# Side-chain changes in a nanobody against a Mycoplasmoides desulfoferrodoxin family protein

The target, a desulfoferrodoxin family protein from Mycoplasmoides: MKFFRKDWILYDEIAKDGGQRPDTLIELQIRTEDPHQMGHIPKIEKNDLGYTIKHENNDGILHPMNIKHHLVTVVLQIDEQWIYRYDFNYKKDTNPNVKFNVDHGTKVKVFSFCNLHGLYYSSLE

The starting nanobody, numbered sequentially along its chain: QVQLVESGGGLVQPGGSLRLSCAASGSSDTFNDMGWYRQAPGEQRESVASMDILGSTSYADSVKGRFTISRDNAKNTVALQMNSLKPEDTAVYYCHAYLLTSEIDEDYWGQGTQVTVSS

Predicted structure:
């Protein structure tokens, strides 16, 4: 799944029929390593209600949520079909963790977009 | 066009010190992240140290307490002070910068500078 941006808005690509991307969108690199150790790689916790997505480093320190440094968007993709999106509001969201109360699937992918450090990915299989 | 120019590599005895410097040119924007990677022959490139635009730093476990990263956001420069050098620190060290703007999501790399720690 590919992601794009215009300004600070994340766009996903859901068309599979070969439609053209608008020229004003910029394709984001998908990162799987976090050298900053700031909780950019989403931790996926399955529970009875669905999935909790955590953004914490290995010491349990939460990713920042302030005007200069915050998460912008988290996308949960299940079985390459279901796409769930949460758009953070750093003015209201002090906690970078997100609960998705949705049906379980077998292929679970999460994409997390930070305003300073880009787009990060993890999965359950 | 962004270019990263490294300096300060060389040959040093175990326990010695070196200071690596990197200057970026070709961008009016301050980089979101600057740092250092290294690669020994036959190994994968690994992160050594990084500092973001807000001054937050991160270090590989193998260099914590021995290496110190610093940066000047206004000049787009980054430096790595390497103390208490060990033979296992021998590698090519690469300057790295990351730029995320409304128009750009790009990583930039220097050409690399050799650091050799040998008695």
């Amino acid at each position: 799944m590919k992601f794009f941006r215009k300004d600070w808005i994340l766009y996903d690509e859901i068309a599979k029929d070969g439609g053209q991307r608008p020229d004003t969108l910029i394709e984001l690199q998908i990162r799987t390593e976090d050298p900053h150790q700031m909780g950019h790689i989403p931790k996926i916790e399955k529970n009875d209600l669905g999935y909790t997505i955590k953004h914490e480093n290995n010491d349990g320190i939460l990713h920042p949520m302030n005007i200069k440094h915050h998460l912008v968007t988290v996308v949960l993709q299940i079985d390459e079909q279901w796409i769930y999106r949460y758009d953070f509001n750093y003015k209201k969201d002090t906690n970078p963790n997100v609960k998705f109360n949705v049906d379980h699937g077998t292929k679970v992918k999460v994409f997390s977009f930070c305003n300073l450090h880009g787009l990060y990915y993890s999965s359950l299989e | 066009q962004v270019q990263l120019v490294e300096s300060g590599g060389g040959l040093v005895q175990p326990g010695g010190s070196l200071r690596l410097s990197c200057a970026a040119s070709g961008s009016s924007d301050t980089f979101n992240d600057m740092g250092w990677y290294r690669q020994a022959p036959g190994e994968q490139r690994e992160s050594v140290a990084s500092m973001d635009i807000l001054g937050s730093t991160s270090y590989a476990d193998s260099v914590k307490g021995r290496f110190t990263i610093s940066r000047d956001n206004a000049k787009n420069t980054v430096a790595l002070q390497m103390n208490s050098l060990k033979p296992e620190d021998t590698a090519v060290y690469y300057c790295h910068a990351y730029l995320l703007t409304s128009e750009i999501d790009e990583d930039y790399w220097g050409q690399g500078t050799q650091v050799t720690v040998s008695s």

Every structure and effect reported here was computed by a prediction model rather than measured.

## N to L at position 32

The first step changed N to L at position 32, in the binder's CDR1, and predicted binding was inferior to that of the starting template. A polar amide had become a hydrocarbon, but neither version could be placed reliably on the target, so no contact explained the decline. N32 stayed.

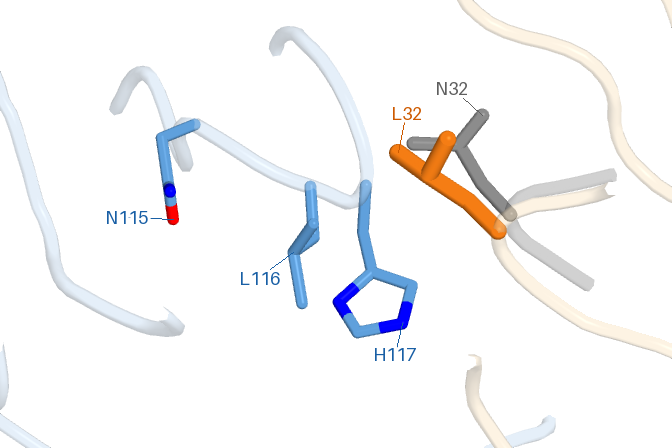
N to L at position 32 near target N115, L116 and H117, with the old side chain gray, the new one orange and target residues blue. Dashes in these pictures mark polar contacts in a single prediction; the discussion ignores those that don't recur across predictions.

## S to Y at position 102

With S changed to Y at position 102, in CDR3, the binder was expected to bind less readily. The aromatic ring added considerable bulk, but without a dependable pose for either design the cause remained open. The change was dropped.

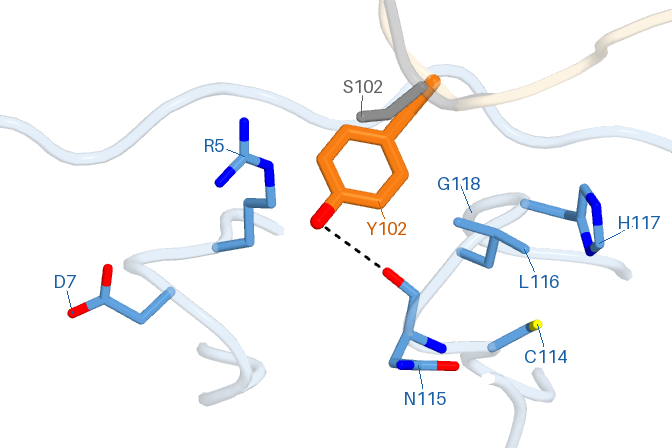
S to Y at position 102, with the old binder laid onto the new pose, near target R5, D7 and C114 through G118.

## S to A at position 102

The variant with S changed to A at position 102 was predicted to be about as good a binder as the template. Removing the hydroxyl left its placement just as uncertain, and the starting sequence remained the template.

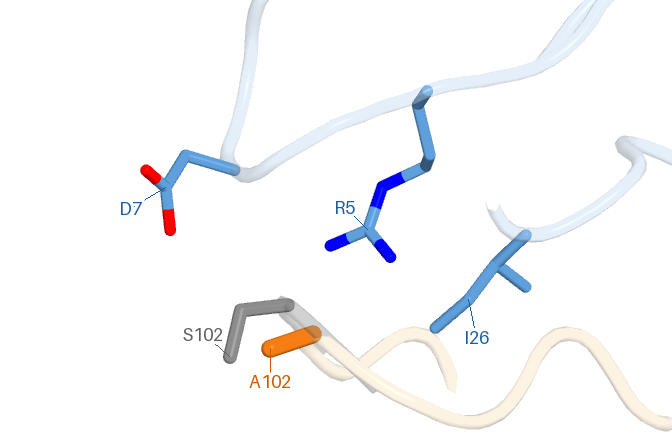
S to A at position 102, with target R5, D7 and I26.

## I to D at position 104 and D to E at position 105

According to the model, changing I to D at position 104 together with D to E at position 105 likely enhanced binding greatly. With this CDR3 pair, the binder took up a well-defined pose. D104 made a hydrogen bond through its backbone to target R5. E105 lay against target L28 and Q29, hydrogen-bonded to the Q29 backbone and formed a salt bridge with R31.

Glutamate reaches one methylene farther than aspartate, which may have allowed it both to pack and to pair its charge. Neither change was tested alone, so the gain belonged to the pair. This design became the template.

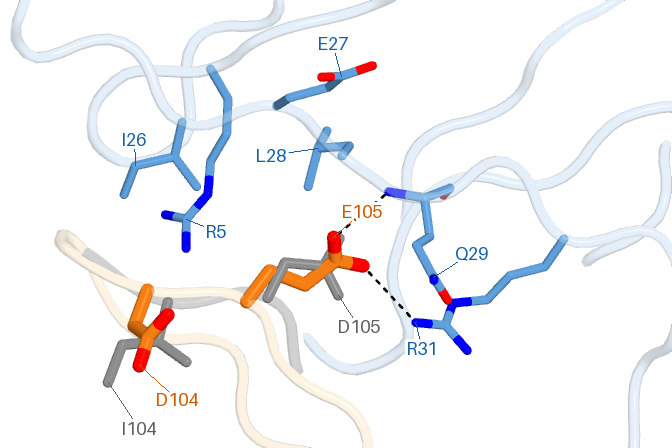
I to D at position 104 and D to E at position 105, with target R5, I26 through Q29, and R31.

## D to Y at position 107

On changing D to Y at position 107, in CDR3, predicted binding deteriorated. D107 had formed a second salt bridge with target R31, whereas the tyrosine only rested against Q29 and R31. Binder Y98 also lost its contact with R31, and binder S58 and Y59 lost their hydrogen bonds to target Q37. Ring packing was apparently a poor substitute for the charge pair, and D107 was retained.

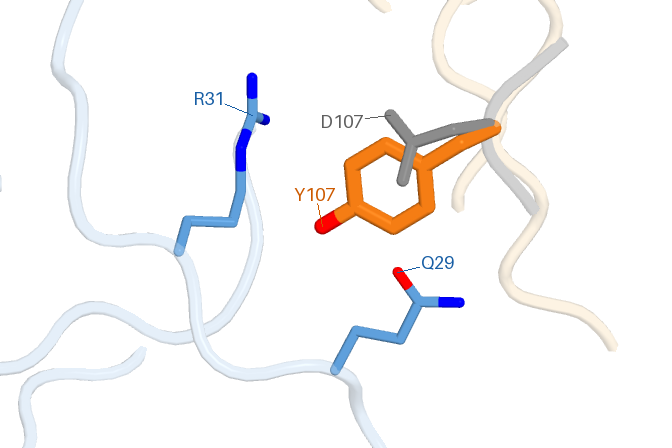
D to Y at position 107, with target Q29 and R31.

## Y to E at position 98 and L to D at position 100

Two CDR3 changes, Y to E at position 98 and L to D at position 100, gave predicted binding far inferior to the template's. Y98 had packed against target R31 and H117, and L100 against R5 and L116. The variant had no reliable pose.

Acids might seem natural partners for those arginines, but arginine also offers a flat face and a hydrocarbon stem for packing. Losing such contacts was a plausible cause, although the two changes could not be judged separately. Both were discarded.

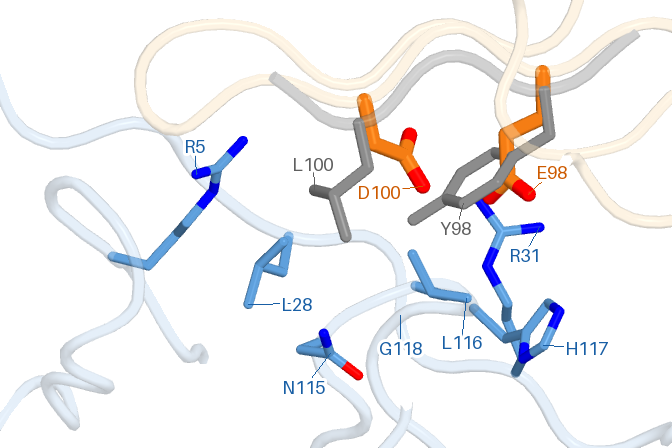
Y to E at position 98 and L to D at position 100, laid onto the earlier pose, with target R5, L28, R31 and N115 through G118.

## L to F at position 54 and Y to E at position 59

Carrying L to F at position 54 and Y to E at position 59, both in CDR2, the binder was predicted to bind less readily. L54 had touched target K68, H69 and L116, and F54 kept only K68 and L116. The backbone hydrogen bond from Y59 to target Q37 disappeared, leaving E59 without a lasting partner.

Binder D33 and D52 also lost contacts with target H117, and binder S58 lost its hydrogen bond to Q37. Such scattered losses suggested that this side of the binder had shifted, though either change could have been responsible. The template stood.

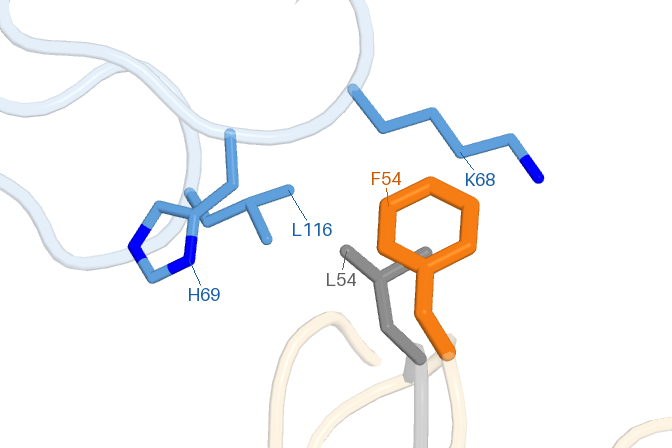
L to F at position 54, with target K68, H69 and L116.

## S to R at position 102

In the prediction, changing S to R at position 102 made about as good a binder as the template. S102 had lain against target D7 and W8. The arginine kept the W8 contact and formed a salt bridge with D7. The cost of taking water from both charges and restraining a flexible side chain may have offset the attraction. S102 was kept.

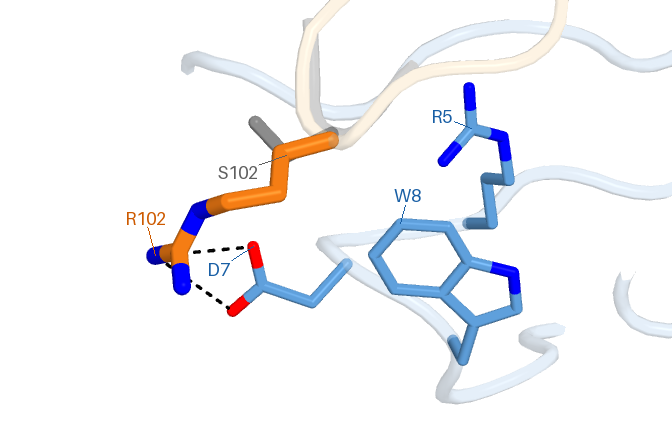
S to R at position 102, with target R5, D7 and W8.

## D to S at position 33

By the model's account, changing D to S at position 33, in CDR1, likely enhanced binding. D33 had hydrogen-bonded to target H36 and H117 and packed against H36, while the serine merely grazed H36. In CDR2, however, S50 gained a hydrogen bond to the backbone of target P35, and S58 came to rest against target Q37.

A smaller, neutral residue may have let CDR2 settle more closely, or spared the cost of burying a carboxylate. The variant became the template.

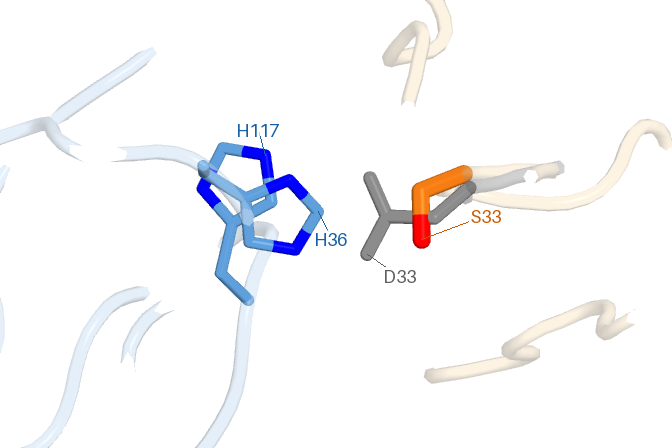
D to S at position 33, with target H36 and H117.

## D to N at position 107

After D was changed to N at position 107, predicted binding deteriorated sharply. The aspartate had paired with target R31, and with asparagine the binder could no longer be positioned with confidence. The two side chains are nearly the same size, so this result, like the earlier one with tyrosine, pointed to a need for the negative charge. D107 stayed.

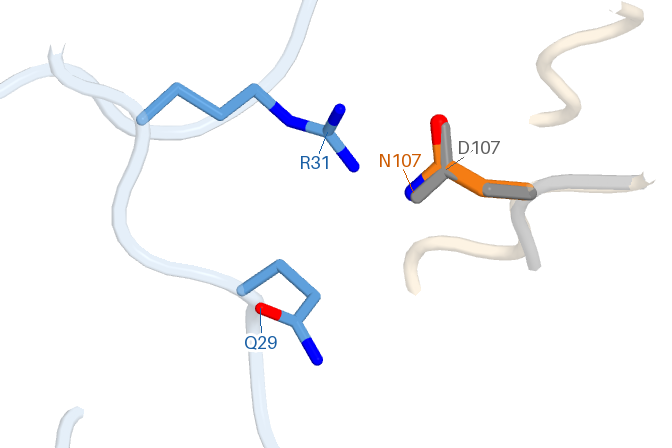
D to N at position 107, laid onto the earlier pose, with target Q29 and R31.

## S to I at position 50

Set against the template, the variant with S changed to I at position 50, in CDR2, showed superior predicted binding. The serine's hydrogen bond to the backbone of target P35 gave way to packing against both P35 and H36, while binder S58 lost its packing on target Q37. A branched hydrocarbon probably covered the proline and histidine rings better than a small hydroxyl could. I50 was carried into the new template.

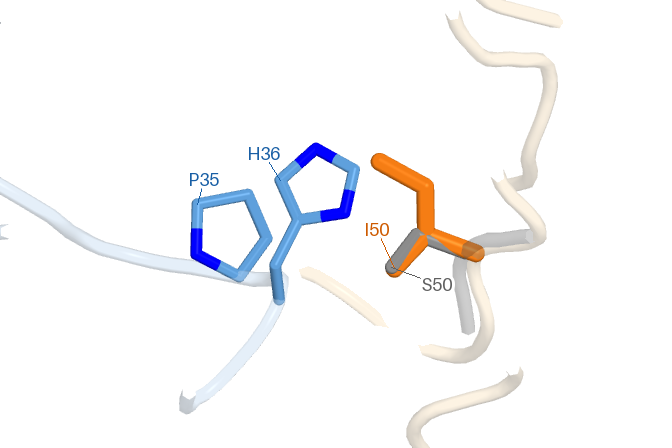
S to I at position 50, with target P35 and H36.

## S to D at position 102

With S changed to D at position 102, the binder was expected to bind much as before. Where the serine had touched target D7 and W8, the aspartate placed a like charge near D7, and binder L100 picked up a contact with W8. Since neither a positive nor a negative residue had mattered much, charge here was probably screened by solvent. The template kept S102.

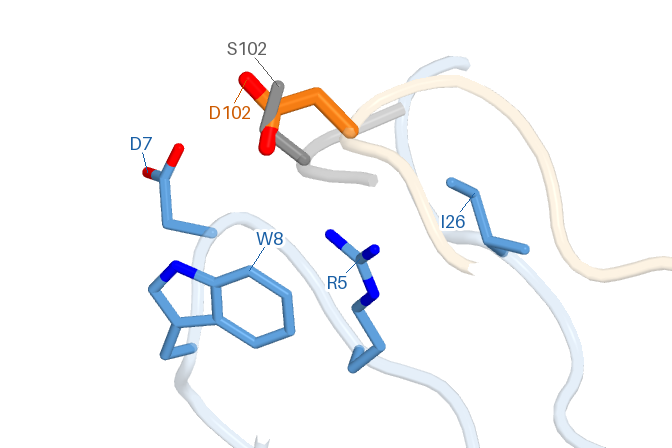
S to D at position 102, with target R5, D7, W8 and I26.

## D to L at position 52 and Y to S at position 59

Changing D to L at position 52 and Y to S at position 59, in CDR2, made a far worse predicted binder than the template. D52 had hydrogen-bonded to and packed against target H117, and the backbone of Y59 had bonded to target Q37. No credible pose remained. Leucine has no side-chain group to accept a hydrogen bond, but this step could not separate that loss from the removal of the tyrosine ring. Neither change was kept.

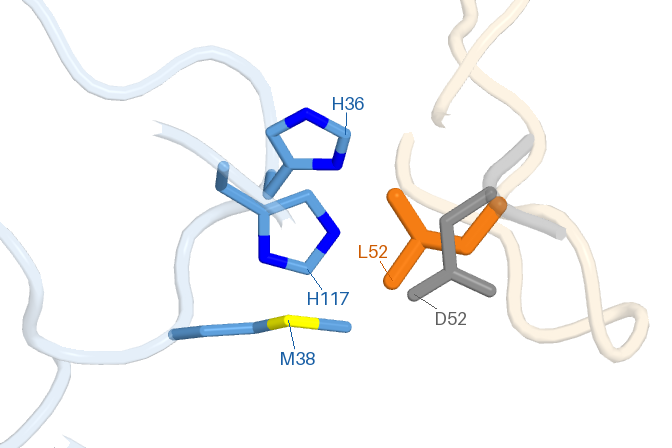
D to L at position 52, laid onto the earlier pose, with target H36, M38 and H117.

## D to T at position 52

The model indicated that changing D to T at position 52 likely diminished binding severely. The contact with target H117 could no longer be assigned, because the whole pose became uncertain. Threonine can form hydrogen bonds, but it is neutral and branches close to the backbone. With the leucine variant, this suggested that the site favored the charge or geometry of aspartate, which was retained.

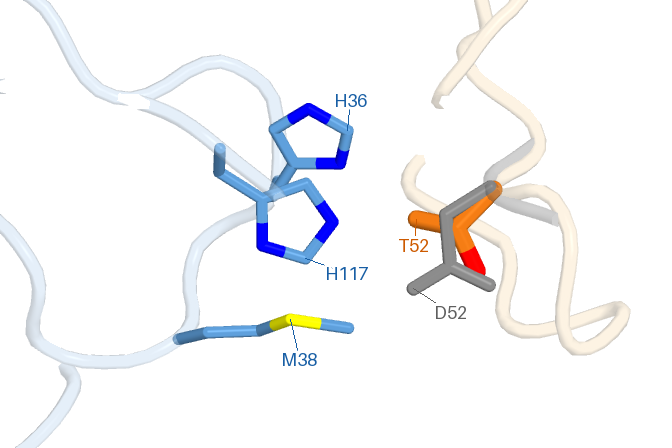
D to T at position 52, laid onto the earlier pose, with target H36, M38 and H117.

## Y to R at position 98 and S to G at position 102

With Y changed to R at position 98 and S to G at position 102, predicted binding fell steeply. Y98 had packed against target R31 and H117, and S102 against D7 and W8, but the variant found no convincing placement. Arginine would have removed the ring and set a positive charge beside R31, while glycine could have loosened CDR3. Their shares were unresolved, and both were rejected.

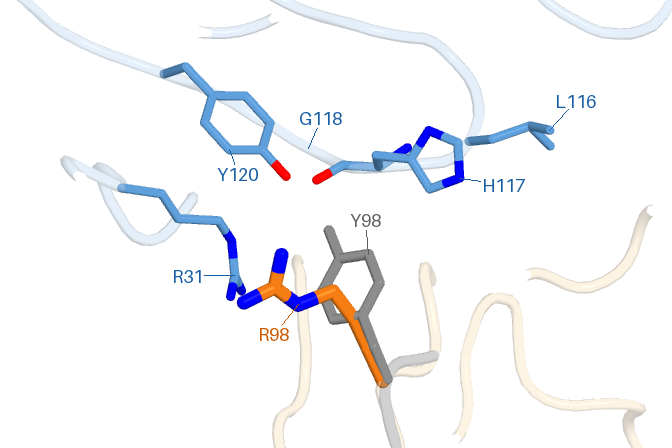
Y to R at position 98, laid onto the earlier pose, with target R31, L116, H117, G118 and Y120.

## Y to F at position 98

The variant with Y changed to F at position 98 had inferior predicted binding. Phenylalanine packed against target R31 and H117 just as tyrosine had, so the contacts did not explain the decline. The comparison implied some role for the hydroxyl, and Y98 remained.

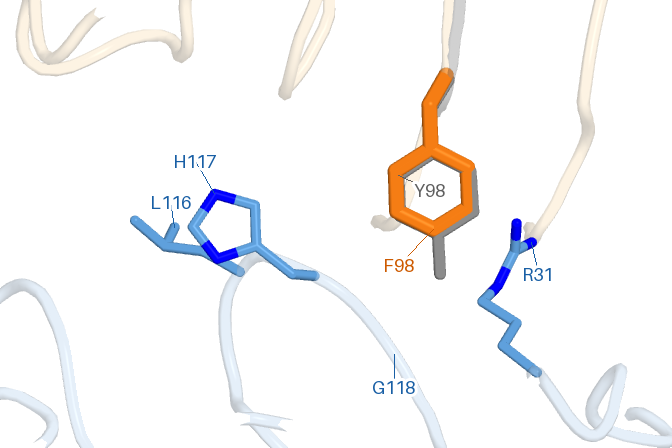
Y to F at position 98, with target R31, L116, H117 and G118.

## The resulting design

The best design combined D to S at position 33, S to I at position 50, I to D at position 104 and D to E at position 105. It had a confidently modelled interface and was predicted to bind far better than the starting nanobody.

Its sequence: QVQLVESGGGLVQPGGSLRLSCAASGSSDTFNSMGWYRQAPGEQRESVAIMDILGSTSYADSVKGRFTISRDNAKNTVALQMNSLKPEDTAVYYCHAYLLTSEDEEDYWGQGTQVTVSS

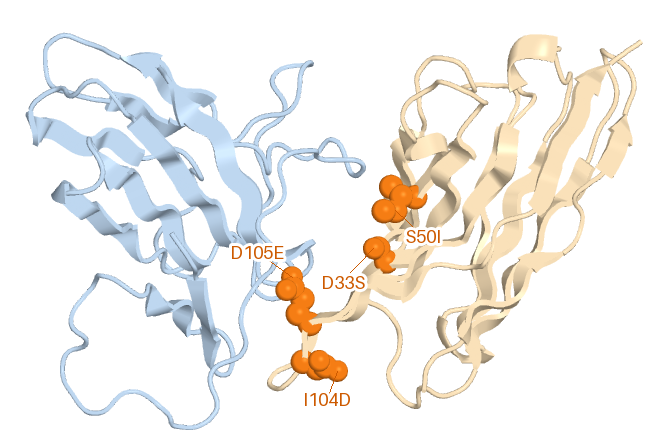
The whole final complex, with the target pale blue, the binder pale orange and the side chains that differ from the start as orange spheres.

## What the predictions favored

Around target R31, the predictions favored two binder acids, E105 and D107, with tyrosine at 98 packing against both R31 and H117. E105 was supported only as a pair with D104, whose backbone, like that of binder T101, bonded to target R5. Target H117 called for aspartate at binder position 52.

Nonpolar side chains carried much of the remainder. Binder I50 covered target P35 and H36, while I53, L54 and L100 gathered around target L116. Binder N32 bonded to the L116 backbone, and S58 and Y59 held target Q37. Small, neutral serine was preferred to aspartate at 33. Position 102 tolerated alanine and either charge, although tyrosine fared worse in the starting design.

The predictions argued against removing the charge at 52 or 107, dropping the hydroxyl at 98, or putting leucine at 32. Paired changes that put charges in place of Y98, or replaced Y59, also fared poorly, though no single residue could be blamed.